# Designing a minibinder against a Yersinia pestis leucine-rich repeat protein

The target is a leucine-rich repeat domain-containing protein from *Yersinia pestis*, possibly a single domain of it. The site lies near the end of the chain, where a short strand sits among leucine-rich loops.

Target sequence: MGLNCFGISFSSPNITLDSDPTHQKLSKSGYHAIWKEWKENAVPGEGEQRGIAVERMKYCLKKNLTELNLNNLGLRSLPDILPPCTTLNVSNNYLTELPPLPANLTHLNLANNQLTKLSSHFPLPDNLTHLNLANNQLTELSGHFPLPII

Starting minibinder: MTEEERDREIDRREFQPILNITLKRTPLGDGSYDYKAKLEASGQLSPETEREFIEAFRRAGSFREKLLVLIKAGIMRINAERERRRRERRQ

Backbone model:
Amino acid sequence: MGLNCFGISFSSPNITLDSDPTHQKLSKSGYHAIWKEWKENAVPGEGEQRGIAVERMKYCLKKNLTELNLNNLGLRSLPDILPPCTTLNVSNNYLTELPPLPANLTHLNLANNQLTKLSSHFPLPDNLTHLNLANNQLTELSGHFPLPII
Amino acid sequence: MTEEERDREIDRREFQPILNITLKRTPLGDGSYDYKAKLEASGQLSPETEREFIEAFRRAGSFREKLLVLIKAGIMRINAERERRRRERRQ
């Protein structure tokens, strides 16, 4: 028992934090609000086609599609929440980092981006069976992994 | 510009590495899994280093850990190829 009780506790102690976008139970409008903000935060003049990306994510969510294709849209980031899907193609963009990924993802195409490292803070989905990392700038696998000594 | 920065710039321009990983598991019915793995990556490691990665893969206890071993092996192959290319530029 390392915690002091302050004597007043009436809240729901098991609230899921909003910083975990893959497990957030959002309405369709909640997803759309997040994607609208991401689109509006684009840096002007960089040529990102975030409008097209939002339309594809909306359609994926509306139709419960298993595949989301955001390839070749000039993207420099992804929104903090992606629609549920099992196949994600974000190849041929300018990504340097990744957001949390859909938990049921099985296929991930990251080819032709600008990744320099993968972080241990970024958990890969447990069902991932196909991973394409071709033509990035990877030099290391960062973070604290209990990997065998080689 | 340092020599290392110059090497990285040349490698970025002239070397387009392959790194494709397939990792599948099949339940065996006793709570364990059979694993099928494929690592396609540019470059080569010594046979001894390759054997160490195979052993590391077998010893990794979870799907996530096995996937990370494969990613590490692929990155090491790619780095070995970068070093080979740099050495040849110096000759």

The binder has 91 residues, so every residue numbered above 100 belongs to the target. Binder strand 1 pairs with the target backbone from T129 to A134. Helix 3 lies across target leucines, including L124, L131 and L141, while helix 2 meets P148 and I150.

All structures and outcomes here are computed, so they describe predicted binding and not measurements. Each round mutates the best design so far and is compared with it.

## Round 1: I75T

Predicted affinity decreases with I75T. In helix 3, isoleucine lies against target L138, T139, E140 and L141, whereas threonine reaches only L141. The smaller, more polar side chain probably covers this loop too poorly. I75 stays.

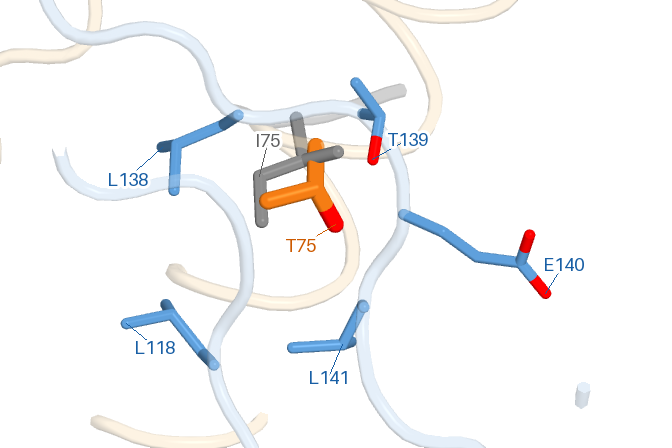
I75T beside target L118 and L138 to L141, with the old side chain gray, the new one orange and target residues blue. The close-ups each come from a single predicted structure, whose polar contacts are dashed; the text counts only contacts that most of the models share.

## Round 2: A56L, L67E and R82T

Together, A56L, L67E and R82T sharply reduce predicted binding, leaving no reliable pose. Originally, A56 in helix 2 touches target P148, while in helix 3 L67 meets L124 and R82 hydrogen-bonds to the L138 backbone. A charge among leucines could be costly, as could losing arginine's reach, but the causes cannot be separated. All three are discarded.

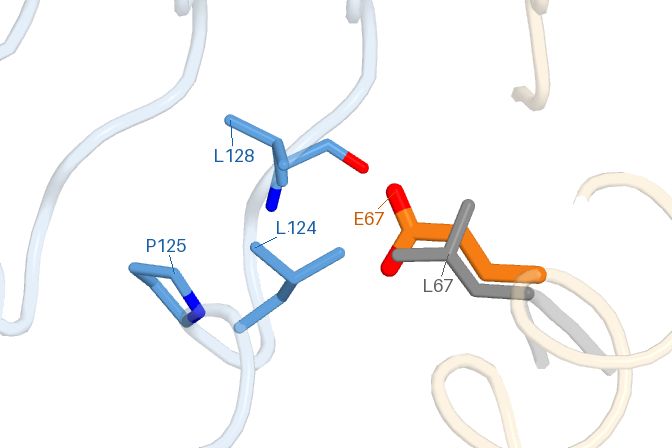
L67E with target L124, P125 and L128.

## Round 3: R12K, L23F and I75V

The modelled interface deteriorates with R12K, L23F and I75V. The pose moves, and K12 in helix 1 loses arginine's contact with target Q137. F23 keeps the strand's backbone bond to T129 and also rests against that residue. Valine at 75, like threonine, reaches only L141, again suggesting a need for bulk. None is kept.

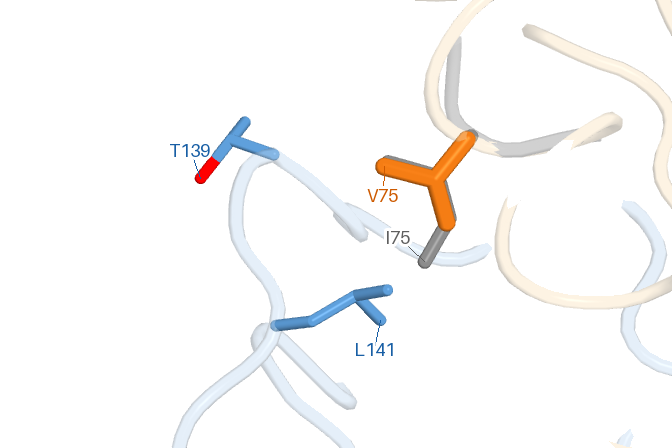
I75V near target T139 and L141, with the old binder overlaid on the new pose.

## Round 4: A56L, K72N and R82E

With A56L, K72N and R82E, predicted affinity falls. L56 still touches target P148, but N72 in helix 3 keeps only L141, letting go of L147. Glutamate cannot donate the hydrogen bond that R82 makes to the L138 backbone. Either loss could contribute, and the starting design stands.

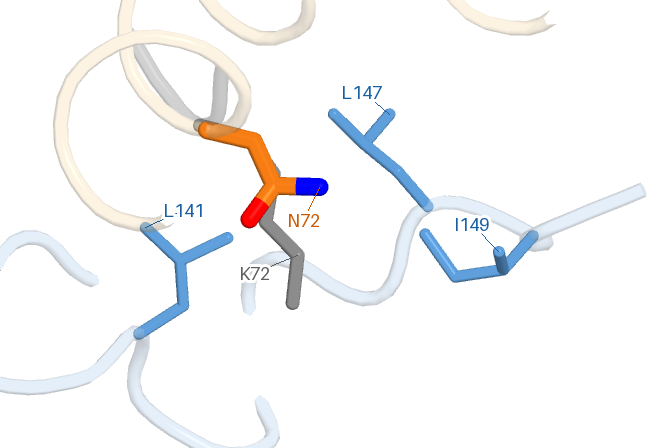
K72N with target L141, L147 and I149.

## Round 5: N79T

N79T makes the binder less likely to bind, by the model. Asparagine in helix 3 hydrogen-bonds to the target T139 backbone, a contact that threonine, probably too short, fails to sustain. The binder shifts, gaining some packing around strand 1 but losing the backbone bond between P17 and target N135. N79 is retained.

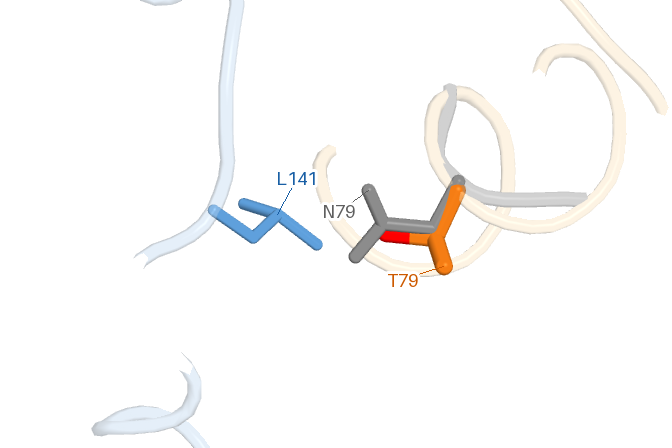
N79T with target L141, with the old binder overlaid on the new pose.

## Round 6: P17L

Predicted affinity drops steeply with P17L, and the model cannot place the binder with confidence. P17, in the loop before strand 1, nestles against target N135 and forms a backbone hydrogen bond with it. Proline's rigid ring may hold the loop in shape for pairing. It stays.

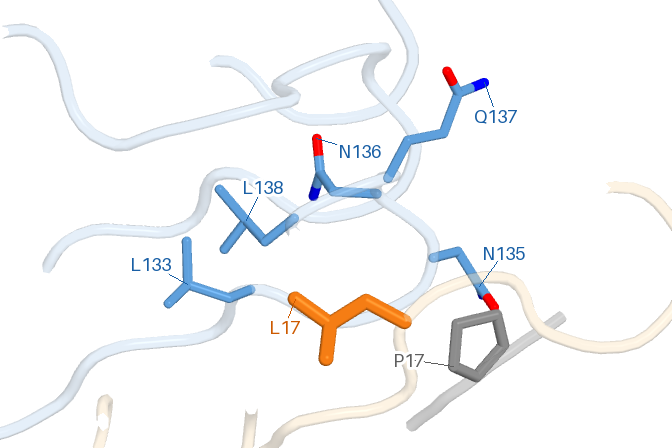
P17L beside target L133 and N135 to L138.

## Round 7: L23H, L68H and V69L

The combination of L23H, L68H and V69L increases predicted affinity. H23 preserves the backbone bond to target T129. In helix 3, H68 keeps F145 but loosens its contact with L141, while L69 settles against L147, which valine only grazes.

The pose also adjusts: binder R25 hydrogen-bonds to target N127, and binder R64 touches P123 and forms a salt bridge with D126. No single mutation can be credited, and all three carry forward.

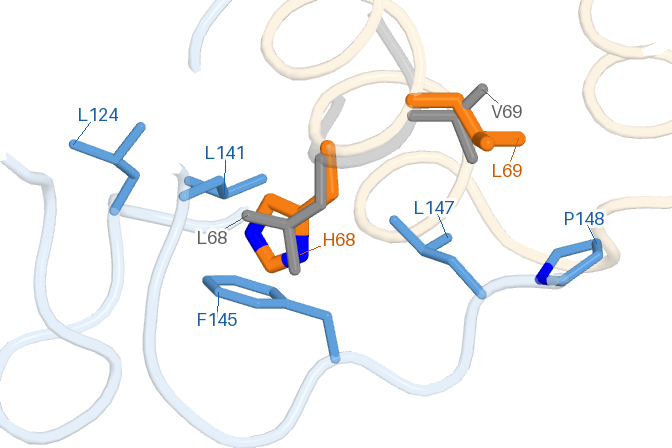
L68H and V69L with target L124, L141, F145, L147 and P148.

## Round 8: R82A

R82A greatly reduces predicted binding. Alanine has neither the length nor the donor groups to reach the target L138 backbone, and it makes no lasting contact. As a lone mutation, it suggests that this hydrogen bond anchors the far end of helix 3. R82 remains.

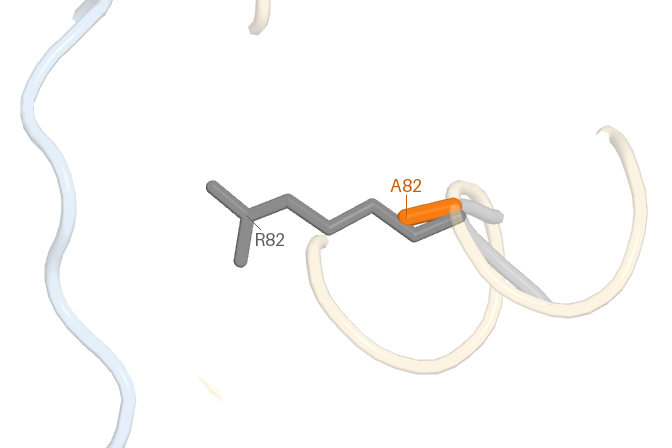
R82A, with the old binder overlaid on the new pose and no target residue close enough to draw.

## Round 9: L19S, F63I and I71L

With L19S, F63I and I71L, the modelled interface deteriorates severely and no dependable pose emerges. L19 normally pairs with the backbone of target L133 and A134 and leans on L133. In helix 3, F63 covers D126 to L128, and I71 sits among L118, L131, L133 and L141. Shrinking or reshaping these nonpolar groups may spoil the fit, though their separate effects are unknown. All are dropped.

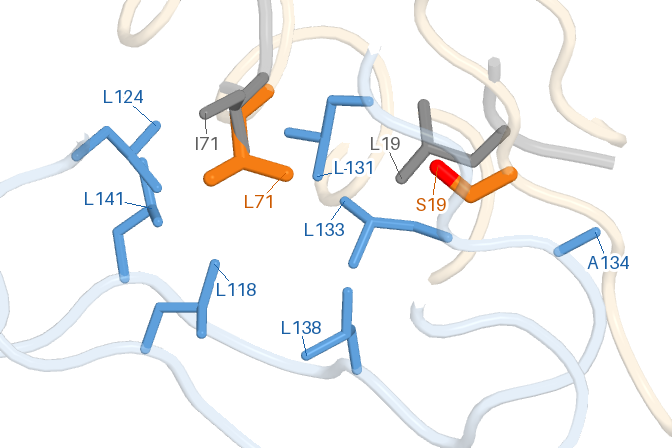
I71L and L19S among target L118, L124, L131, L133, A134, L138 and L141.

## Round 10: F53Y, L67I and N79R

Predicted affinity falls far with F53Y, L67I and N79R, again without a trustworthy pose. Beforehand, F53 in helix 2 touches target I150, L67 touches L128, and N79 bonds to the T139 backbone. Arginine may be too long to replace that asparagine, but the added hydroxyl at 53 or altered branching at 67 could also matter. None is adopted.

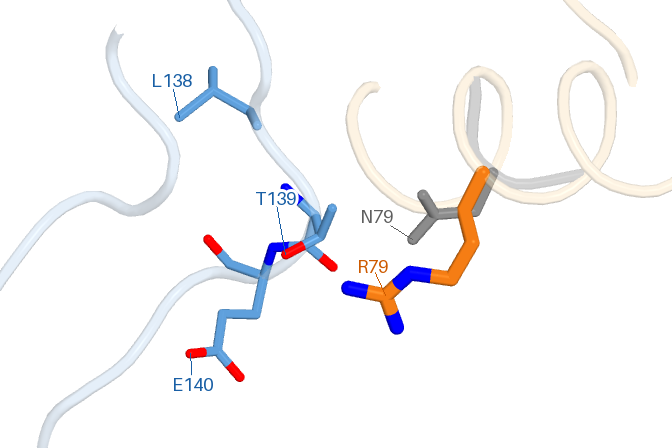
N79R near target L138, T139 and E140, with the variant overlaid on the earlier pose.

## Round 11: F63H

Predicted binding is improved by F63H. Phenylalanine rests against target D126, N127 and L128, whereas histidine hydrogen-bonds to the L128 backbone. A polar ring seems better suited to this partly polar loop, even though the pose shifts and R12 loses Q137. H63 joins the best design so far.

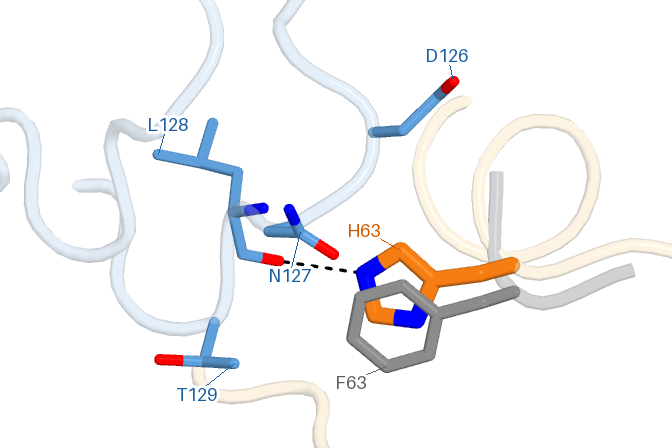
F63H beside target D126, N127, L128 and T129.

## Round 12: F15M, P17F and K72N

Predicted affinity decreases with F15M, P17F and K72N. In the binder loop, M15 and F17 each add a hydrogen bond to target N135 through their backbones, but proline's packing there is gone. N72 trades L147 for L141, F145 and a bond to the S142 backbone. As the pose moves, A56 loses P148 and L69 loses L147. These losses may outweigh the new bonds, and the set is discarded.

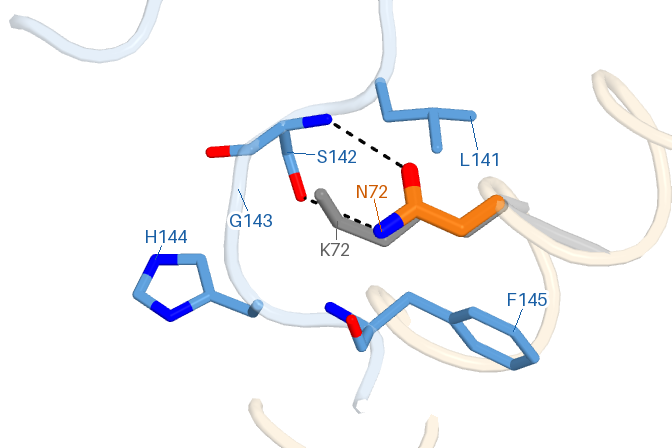
K72N near target L141 to F145, with the old binder overlaid on the new pose.

## Round 13: N79F

By the model, N79F leaves the binder much less likely to bind. Phenylalanine's side chain cannot hydrogen-bond to the target T139 backbone. The binder shifts, and A56, H68 and L69 lose P148, L141 and L147, respectively. With both smaller and larger replacements faring poorly, asparagine's length and amide appear well matched here, and it stays.

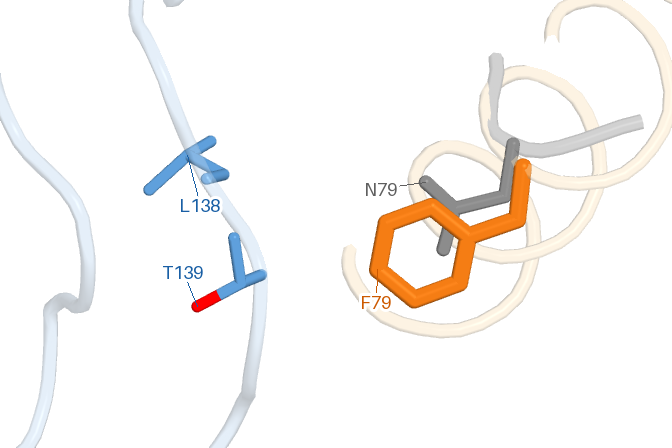
N79F beside target L138 and T139.

## Round 14: H68L

The modelled interface improves with H68L, which restores the starting residue. In this pose, both side chains touch target L141 and F145, while contacts elsewhere with P123 and L118 lapse. The contacts therefore do not explain the gain, although leucine plausibly tolerates burial between nonpolar groups better than histidine. L68 is kept.

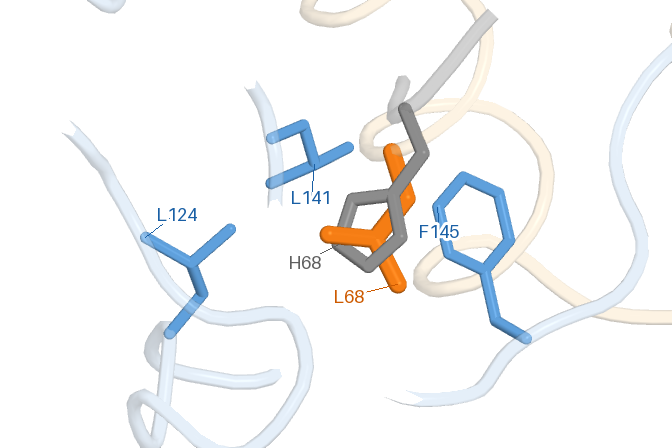
H68L with target L124, L141 and F145.

## Round 15: H23L

Predicted affinity rises with H23L, another return to a starting residue. Either residue makes the same backbone bond to target T129, so the contacts offer no explanation. Leucine may simply support the binder's strand better. L23 carries forward.

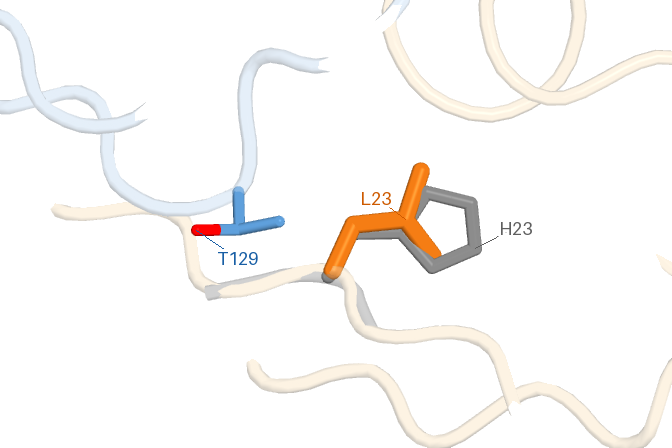
H23L beside target T129.

## Round 16: R12S, L19S and L68T

R12S, L19S and L68T together cause a large fall in predicted affinity. S12 loses target Q137, and T68 loses L141 and F145. S19 only skims L131 to A134, without leucine's backbone bonds or packing. Small polar groups thus weaken the modelled strand and helix contacts at once, which probably outweighs a new bond from Q16 to target N135. All three are set aside.

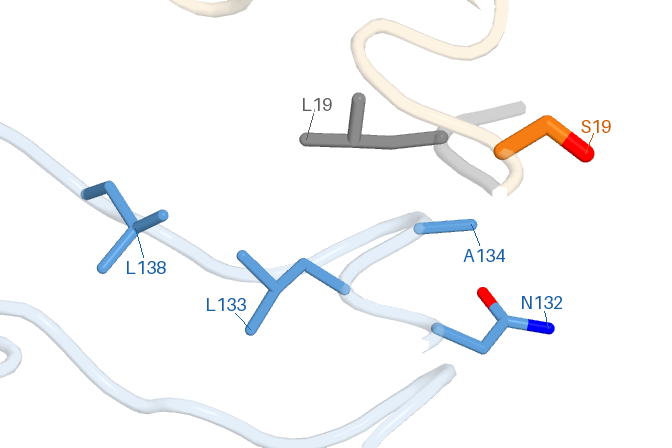
L19S near target N132, L133, A134 and L138.

## Round 17: R12K

Predicted binding is essentially unchanged by R12K. Lysine lies against target Q137 just as arginine does, suggesting that either long, positive side chain serves. With no clear gain, R12 stays.

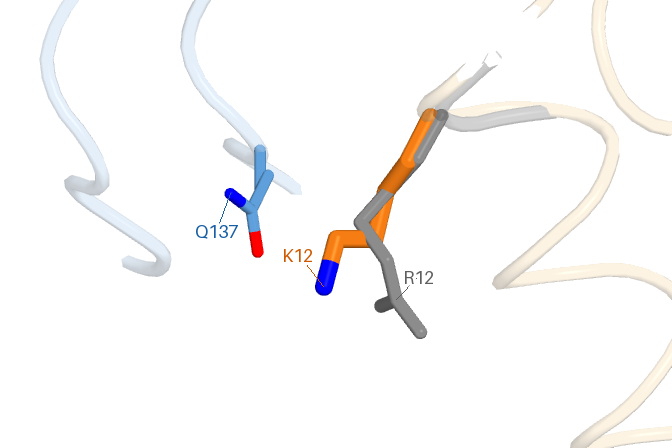
R12K beside target Q137.

## The resulting design

The best design overall comes from round 15. It differs from the start only by F63H and V69L, yet its predicted binding is far better and its interface is modelled with confidence.

Final sequence: MTEEERDREIDRREFQPILNITLKRTPLGDGSYDYKAKLEASGQLSPETEREFIEAFRRAGSHREKLLLLIKAGIMRINAERERRRRERRQ

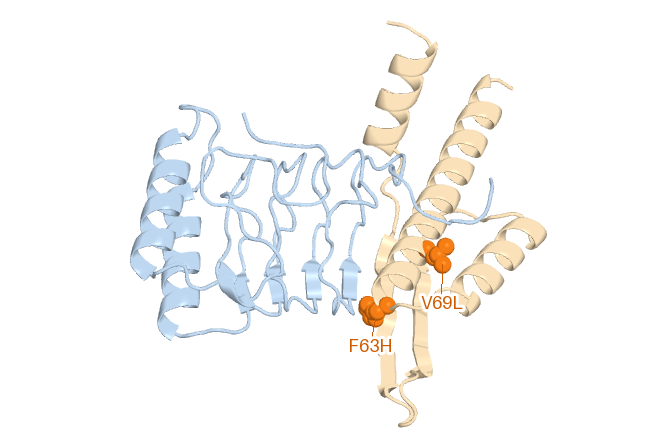
The final complex, with the target pale blue, the binder pale orange and the side chains at mutated positions 63 and 69 as orange spheres.

## What this target wants from a binder

The predictions favor a strand that pairs with the target backbone through binder positions 19, 21 and 23, preceded by proline at 17. Leucine is preferred at 19 and 23, although the evidence for 19 comes only from combined mutations.

They also favor a nonpolar face on helix 3: L67 against target L124 and L128, L68 against L141 and F145, L69 against L147 and P148, I71 among the target's leucines, and I75 over L138 to E140. The case for L69 is indirect, as it is never tested alone. F53 and A56 extend this face to I150 and P148.

Around that face, the model prefers side chains that hydrogen-bond to the target backbone: H63 to L128, N79 to T139 and R82 to L138. Position 12 accepts arginine or lysine.

The predictions argue against replacing P17, N79 or R82, shortening I75, or placing small polar or charged residues in the nonpolar face.